Student: The target is proteinase inhibitor I36 SMPI from Actinosynnema: MTTSKPIAALATALLALAAAPGAHAATAVADAPAQATCEFAGTLCLWDRTGFTGTRFTVSPFPPGTATCVDLVEHGWGERARSAVNTSTKTMALFLTDDCTGHPYPVDAGSSQSELNIAANSAWVQ

The starting antibody Fv is: VH: QVQLVQSGAEVKKPGASVKVSCKASGFTFTDYEMHWVRQAPGQRLEWMGWIYAGKGTPIYDAKFQGRVTITRDTSASTAYMELSSLRSEDTAVYYCARDGTRRDPSDVWGQGTLVTVSS VL: DIVMTQSPDSLAVSLGERATINCKSSQSLGLSFLLKNYLAWYQQKPGQPPKLLIYWASNRASGVPDRFSGSGSGTDFTLTISSLQAEDVAVYYCKQGLYPSTFGGGTKVEIK

Backbone model:
Amino acid sequence: MTTSKPIAALATALLALAAAPGAHAATAVADAPAQATCEFAGTLCLWDRTGFTGTRFTVSPFPPGTATCVDLVEHGWGERARSAVNTSTKTMALFLTDDCTGHPYPVDAGSSQSELNIAANSAWVQ
Amino acid sequence: QVQLVQSGAEVKKPGASVKVSCKASGFTFTDYEMHWVRQAPGQRLEWMGWIYAGKGTPIYDAKFQGRVTITRDTSASTAYMELSSLRSEDTAVYYCARDGTRRDPSDVWGQGTLVTVSS
Amino acid sequence: DIVMTQSPDSLAVSLGERATINCKSSQSLGLSFLLKNYLAWYQQKPGQPPKLLIYWASNRASGVPDRFSGSGSGTDFTLTISSLQAEDVAVYYCKQGLYPSTFGGGTKVEIK
């Protein structure tokens, strides 16, 4: 029925390791231990390599306490994520579609997945 | 009318591969996820994987990872499931199904394809 | 994987009486913010594909008689047939729709 245009999830690029670029999309290459590399509360951290390595993309709902669908393709992250950490207290989900329709692939509250079995195109963050 | 028509029954020897087709009609194929589910005689249904027909991206149950390949051909509105390294316990009816959406929550199932693996 | 446990394995019910089938998941099927439970019920008769009865735990699929209803949330779900008819003799399966998707073992419903 209603095409969900996602409520703006702030894709925070702000904690790339280096000096902050001016854009919301950040690219950072980090060799990272599992939990120390997702340092933000209430956040979904995605990496383009297994084991929480490679380039990281972070997304959290804005304002805090909302829920939204993030189109990963629109951010250049279509089918890129290979590992994930969810630092929030709520389950988030990944989807094969780019609009959070279809069957969810859960990323449980507080969990780390060193190898994702989905080539995700959207994420539900909350 | 919404319909899924599967290819016919197959008899295979252990070690071979089988590829089952599932032709869709009556809906916009690229808008939907397609499932493959099998049922061995007298057993419960067993989910094998999904594919989003729009991007052609599959996801599989770990039990079949490495043996199953789910694909689609958008110009033919057809999904495919190929299972390799067949064993006798792969004898089952294989179903394709179109998943429901928020706007159209009903799913649609193909008629099933019996695959017999005889040693 | 989320294990789906159905009870009973079989059920004999007199025509016109209530049939109740339970399904328990080893993990919650609800995405609590969306208030959706990714649980479906299917009917399967011999030689036929499964037929969807209930989606999202409690929503009746199109064309399904209103004697079929689903209830429950989280991990405990119920399919109820309020007045069993002869054509309701079948095996009933629950299915969870999270990755990886899994089915219950089935409940055979017969006429007593």
């Amino acid at each position: 029925m209603t095409t969900s245009k996602p409520i703006a999830a702030l894709a925070t690029a702000l904690l790339a390791l280096a000096a902050a670029p001016g854009a919301h999309a950040a690219t950072a290459v980090a060799d990272a231990p599992a939990q120390a590399t997702c340092e933000f509360a209430g956040t979904l951290c995605l990496w383009d390599r297994t084991g929480f390595t490679g380039t990281r993309f972070t997304v959290s709902p804005f304002p805090p306490g909302t829920a939204t669908c993030v189109d990963l393709v629109e951010h250049g992250w279509g089918e890129r994520a290979r590992s994930a950490v969810n630092t929030s207290t709520k389950t988030m989900a990944l989807f094969l579609t780019d609009d959070c329709t279809g069957h969810p692939y859960p990323v449980d509250a507080g969990s780390s997945q060193s190898e994702l079995n989905i080539a995700a195109n959207s994420a539900w963050v909350q | 009318q919404v319909q899924l028509v599967q290819s016919g029954a197959e008899v295979k020897k252990p070690g071979a591969s089988v590829k089952v087709s599932c032709k869709a009609s009556g809906f916009t194929f690229t808008d939907y996820e397609m499932h493959w589910v099998r049922q061995a005689p007298g057993q419960r249904l067993e989910w094998m994987g999904w594919i989003y027909a729009g991007k052609g991206t599959p996801i599989y149950d770990a039990k079949f990872q490495g043996r199953v390949t789910i694909t689609r051909d958008t110009s033919a509105s057809t999904a495919y499931m190929e299972l390799s390294s067949l064993r006798s316990e792969d004898t089952a009816v294989y179903y394709c199904a179109r998943d429901g959406t928020r706007r159209d929550p009903s799913d649609v199932w193909g008629q099933g394809t019996l695959v017999t693996v005889s040693s | 994987d989320i294990v789906m446990t159905q009870s009973p394995d079989s059920l004999a019910v007199s025509l016109g009486e209530r049939a109740t089938i339970n399904c328990k998941s080893s993990q919650s099927l609800g995405l609590s913010f969306l208030l959706k439970n990714y649980l479906a019920w299917y009917q399967q008769k011999p030689g036929q594909p499964p037929k969807l009865l209930i989606y999202w735990a409690s929503n009746r699929a199109s064309g399904v008689p209103d004697r079929f209803s689903g209830s429950g949330s989280g991990t405990d779900f119920t399919l109820t047939i309020s007045s069993l008819q002869a054509e309701d003799v079948a095996v009933y399966y629950c299915k969870q729709g999270l990755y990886p998707s899994t089915f219950g073992g089935g409940t055979k419903v017969e006429i007593k």

Tutor: All the structures and effects we discuss are computed predictions of the interface, not measurements.

Student: Numbering each chain sequentially, what does heavy K55R + light K36W do?

Tutor: This variant scores above the starting design and becomes the parent sequence. In CDR-H2, heavy K55 only rests against target N121. Arginine hydrogen bonds to that residue and also forms a salt bridge with target E79, as its broad, charged tip allows. Light position 36 has no stable contact before or after. The contacts point to arginine, but the two substitutions are not tested separately.

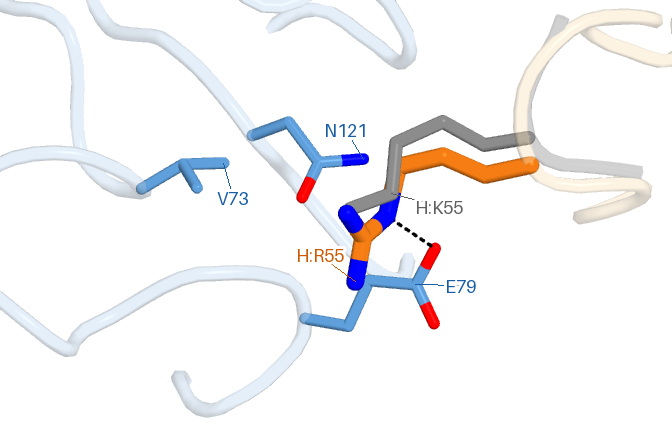
Heavy K55R near target V73, E79 and N121, with the old side chain gray, the new one orange and target residues blue. Only one of the repeated predictions is pictured each time, with dashes for its possible hydrogen bonds; only those that persist from model to model count as bonds in the text.

Student: What about heavy E33M + light Y99P?

Tutor: The calculation strongly disfavors it. In the parent sequence, heavy E33 in CDR-H1 lies against target G102 and hydrogen bonds to the H103 backbone. Light Y99 in CDR-L3 packs against target Y105 and shares a backbone hydrogen bond with P104. Methionine lacks the carboxylate and proline lacks a backbone NH, so either could be harmful. The variant has no reliable pose to settle which.

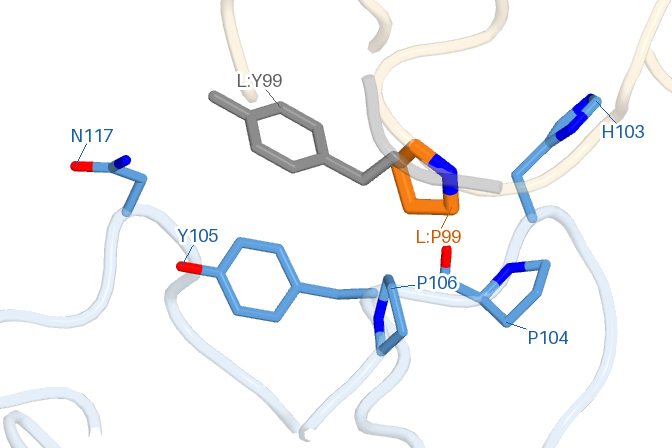
Light Y99P, laid onto the earlier pose, with target H103, P104, Y105, P106 and N117.

Student: And heavy R102M?

Tutor: It scores level with the parent sequence, which stays. This CDR-H3 arginine only grazes target C100, and methionine finds no lasting partner. Heavy H35 picks up contact with target H103, without evident benefit.

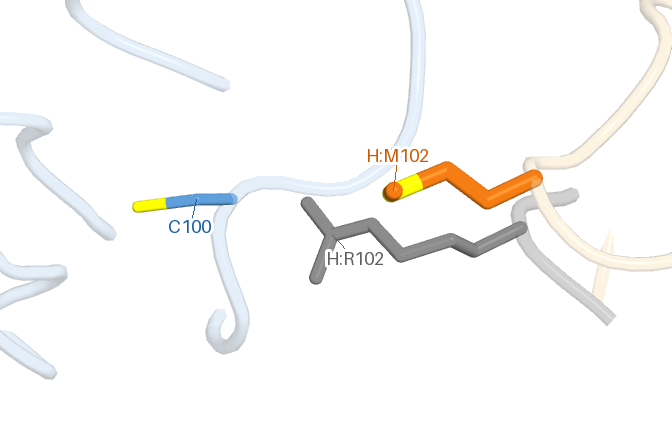
Heavy R102M beside target C100.

Student: How does heavy R55F + light G97K fare?

Tutor: It is expected to reduce affinity greatly. Phenylalanine lies against target V73, E79 and N121, but cannot make arginine's salt bridge or hydrogen bond. In CDR-L3, lysine touches target H103, but the hydrogen bond from the glycine backbone is gone. Heavy E33 also shifts from the backbone of that histidine to its side chain. Lost polar contacts may explain the drop, though neither substitution can be singled out.

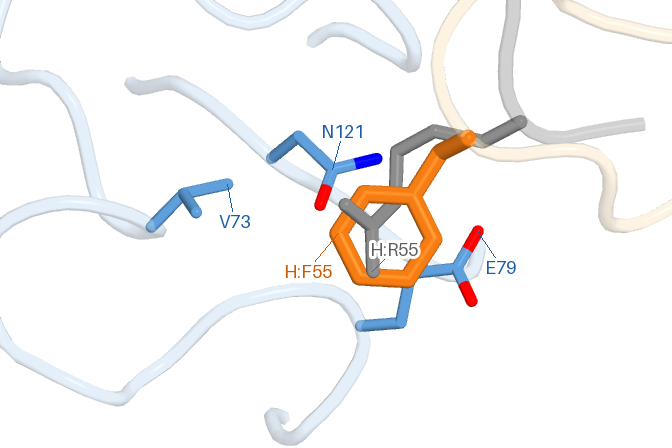
Heavy R55F with target V73, E79 and N121.

Student: What happens with light Y99K alone?

Tutor: It scores far below the parent sequence. Tyrosine's contacts with target P104 and Y105 give way to a prediction with no dependable pose. Lysine still has a backbone NH, so I infer that the side chain matters too, with a flat ring fitting better than a flexible, charged chain.

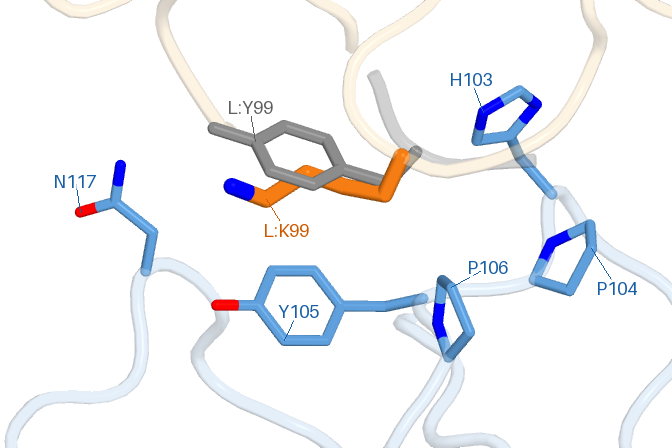
Light Y99K with target H103, P104, Y105, P106 and N117.

Student: What does heavy T57N do?

Tutor: The calculation favors it, and it joins the parent sequence. This CDR-H2 threonine hydrogen bonds to target E79. Asparagine keeps the packing against target E79 and L96, but bonds instead to the backbones of L96 and A119. Its amide can both donate and accept hydrogen bonds, which probably suits these exposed backbone groups.

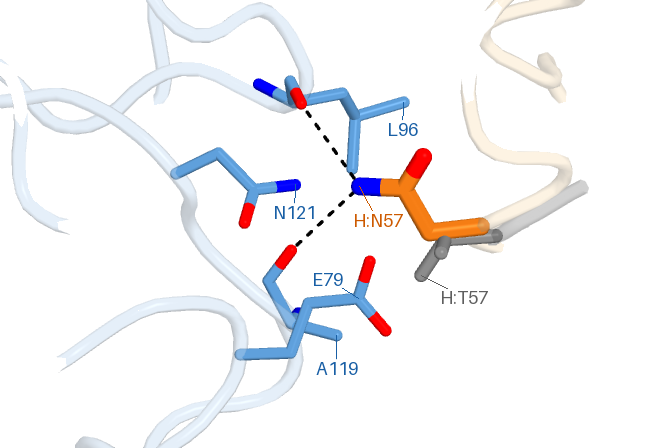
Heavy T57N among target E79, L96, A119 and N121.

Student: And heavy R102I?

Tutor: The calculation is essentially indifferent, so arginine stays. In this parent sequence it hydrogen bonds to the backbone of target C100. Isoleucine makes no persistent contact, while light L98 gains one with target P106. Together with the methionine result, this suggests that heavy position 102 contributes little.

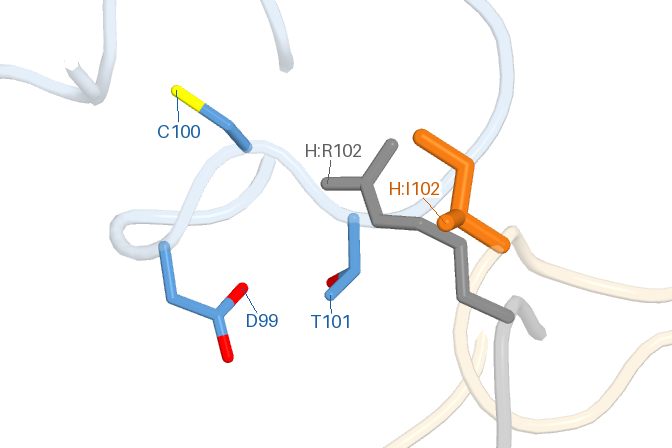
Heavy R102I near target D99, C100 and T101.

Student: What about heavy E33D?

Tutor: It is expected to reduce affinity. Glutamate reaches target G102 and the H103 backbone, whereas aspartate merely brushes L96, T97, G102 and H103. A backbone hydrogen bond from light F33 to target Q126 also disappears. The charge is unchanged, so the likely problem is a side chain one carbon too short.

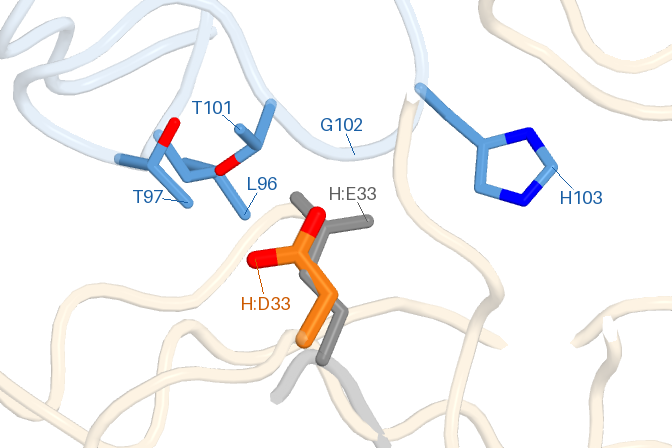
Heavy E33D with target L96, T97, T101, G102 and H103.

Student: How does heavy W50T compare?

Tutor: It scores above the parent sequence and is carried forward. The CDR-H2 tryptophan packs against target H103, while threonine touches L96 instead. Light Y99 now contacts target H103, light L98 contacts P106, and heavy R55 reaches D98, although light F33 loses its hydrogen bond to Q126. Removing the bulky ring plausibly lets neighboring loops settle against the target.

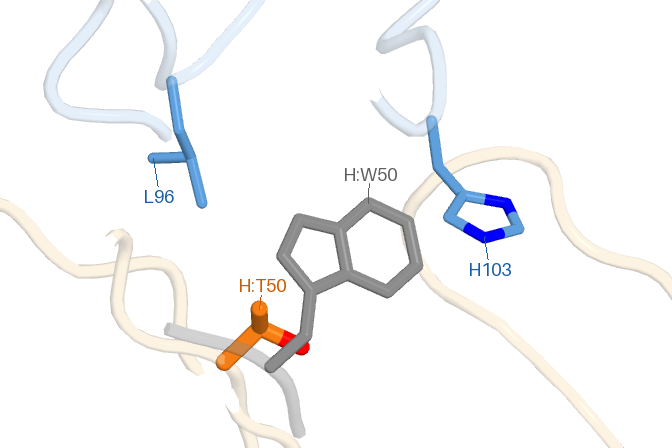
Heavy W50T with target L96 and H103.

Student: What comes of light L34Y?

Tutor: Predicted affinity is about unchanged, and leucine stays. Neither residue holds a steady contact from this CDR-L1 position. The modelled pose shifts, which the local contacts do not explain, so I would read this tie cautiously.

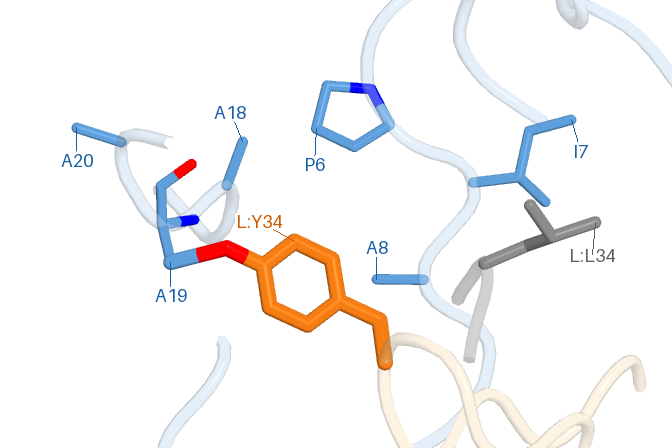
Light L34Y, with the old binder laid onto the new pose, and target P6, I7, A8, A18, A19 and A20.

Student: And light L34F + light Y99P?

Tutor: This pair is heavily disfavored by the calculation. Phenylalanine gains contact with target F95 and W124. Proline, however, keeps only target Y105, losing tyrosine's packing on H103 and P104 and its backbone hydrogen bond. Light G97 also loses its bond to target H103. Proline is the likelier cause, given the other results at light position 99, but it is not isolated here.

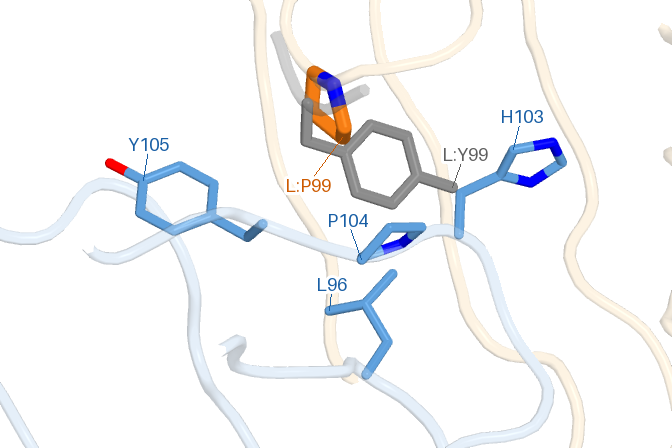
Light Y99P with target L96, H103, P104 and Y105.

Student: What about heavy N57T + heavy D99L?

Tutor: It scores about the same as the parent sequence, and neither substitution is kept. Threonine gives up the bonds to the target L96 and A119 backbones, but bonds to E79 and, like asparagine here, to N121. In CDR-H3, leucine scarcely reaches target H103, to which aspartate hydrogen bonds, and light G97 loses its bond there too.

Meanwhile heavy E33 gains a hydrogen bond to target H103, heavy H35 packs against it, and heavy R55 moves its salt bridge from target D98 to E79. These rearrangements may offset the losses, so the tie does not show that either substitution is harmless alone.

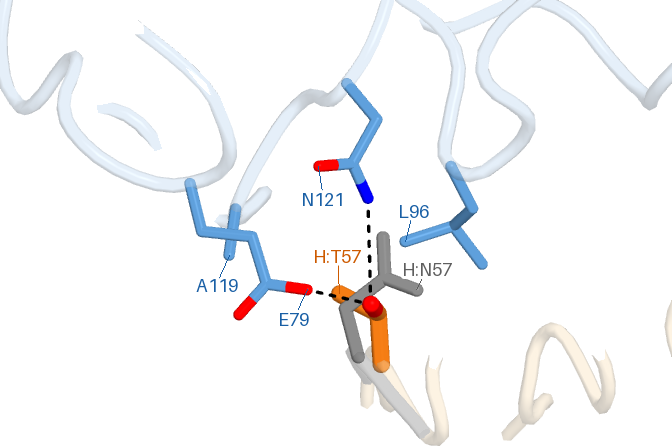
Heavy N57T among target E79, L96, A119 and N121.

Student: What does light Y99D do?

Tutor: It scores below the parent sequence. Aspartate keeps the backbone hydrogen bond with target P104 and still touches H103 and Y105, but no longer packs against P104. As with lysine, a charged side chain seems a poor replacement for an aromatic ring among these target rings.

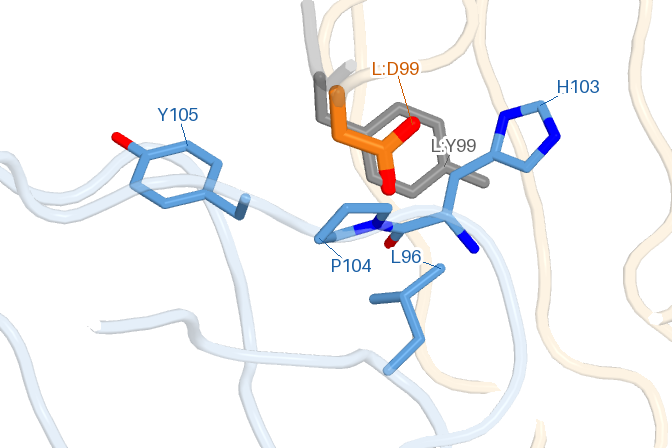
Light Y99D with target L96, H103, P104 and Y105.

Student: And light G97S?

Tutor: No real change in affinity is expected, so glycine remains. Serine preserves the backbone hydrogen bond to target H103 and adds some packing there. A small side chain apparently fits, whereas the variant containing lysine loses that bond.

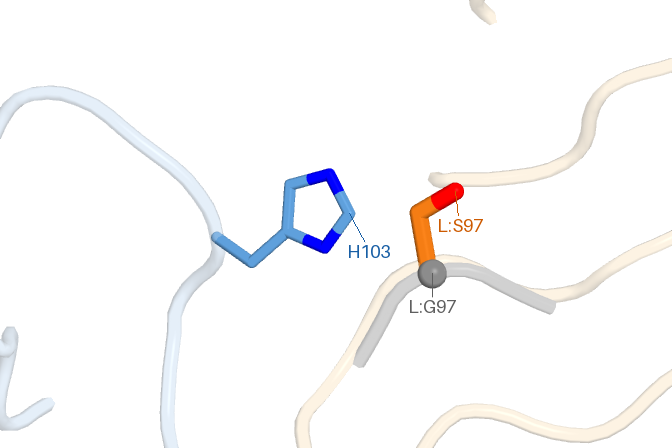
Light G97S beside target H103.

Student: How does heavy R55G + light F33L fare?

Tutor: The calculation disfavors it. Glycine gives up arginine's contact with target V73 and its salt bridge to D98, and only skims E79. Nearby, heavy N57 trades its bonds to the target L96 and A119 backbones for one to E79. In CDR-L1, phenylalanine's packing on target W124 and Q126 is replaced by a leucine contact with A67. Both sites change partners, so the cost cannot be divided between them.

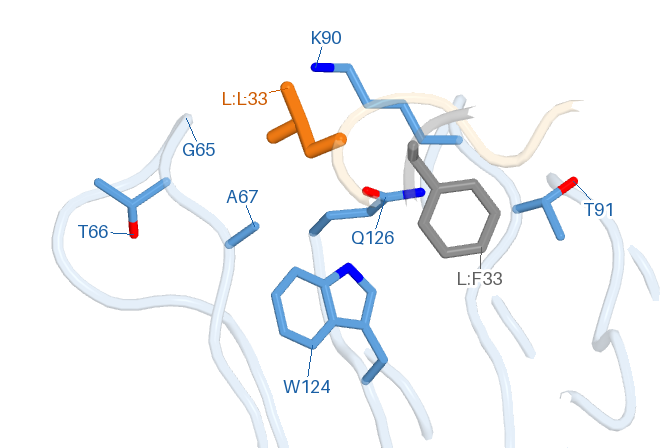
Light F33L with target G65, T66, A67, K90, T91, W124 and Q126.

Student: What about heavy P58K + light L34M?

Tutor: It ties with the parent sequence and is not adopted. The CDR-H2 proline only brushes target L96, I118 and A119. Lysine, which has a backbone NH, forms a backbone hydrogen bond with A119. Heavy N57 gains packing on target A119, but heavy I59 loses L96, so the changes may cancel. Light position 34 remains without a stable partner.

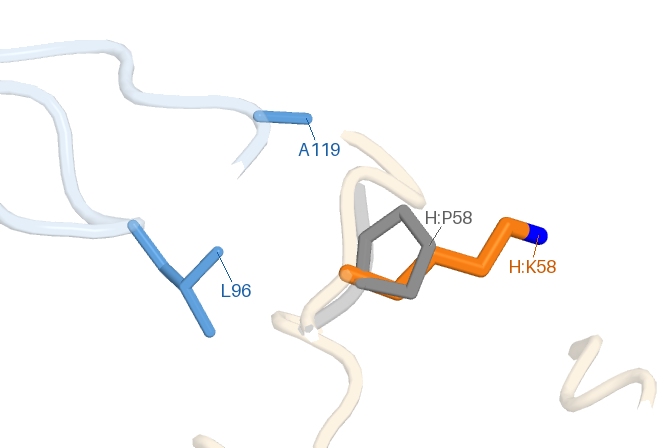
Heavy P58K with target L96 and A119.

Student: Which design is best overall?

Tutor: The one carrying heavy W50T + heavy K55R + heavy T57N + light K36W. It scores far above the start, and its predicted interface is confident. Its sequence is: VH: QVQLVQSGAEVKKPGASVKVSCKASGFTFTDYEMHWVRQAPGQRLEWMGTIYAGRGNPIYDAKFQGRVTITRDTSASTAYMELSSLRSEDTAVYYCARDGTRRDPSDVWGQGTLVTVSS VL: DIVMTQSPDSLAVSLGERATINCKSSQSLGLSFLLWNYLAWYQQKPGQPPKLLIYWASNRASGVPDRFSGSGSGTDFTLTISSLQAEDVAVYYCKQGLYPSTFGGGTKVEIK

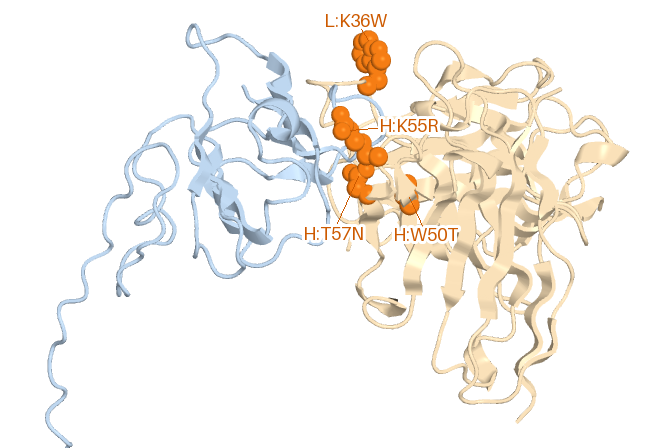
The final complex, with the target pale blue, the binder pale orange and side chains that differ from the start as orange spheres.

Student: What does this target want from a binder?

Tutor: The predictions favor a close fit around target H103, P104 and Y105. That means glutamate's reach at heavy 33, an aromatic tyrosine with its backbone NH at light 99, and glycine or serine at light 97. Heavy D99 also bonds to target H103, though its necessity is unproven.

Around target L96, they favor threonine over tryptophan at heavy 50 and asparagine at heavy 57 to engage the backbone, with heavy Y52 and I59 providing packing. Arginine at heavy 55, within reach of target E79 or D98, and light F33, against W124 and Q126, also appear useful, though both are only changed in pairs.

Heavy 102 and light 34 seem to offer little gain. The predictions advise against shortening heavy E33 or putting a charge at light 99, and probably against proline there or removing the positive charge at heavy 55.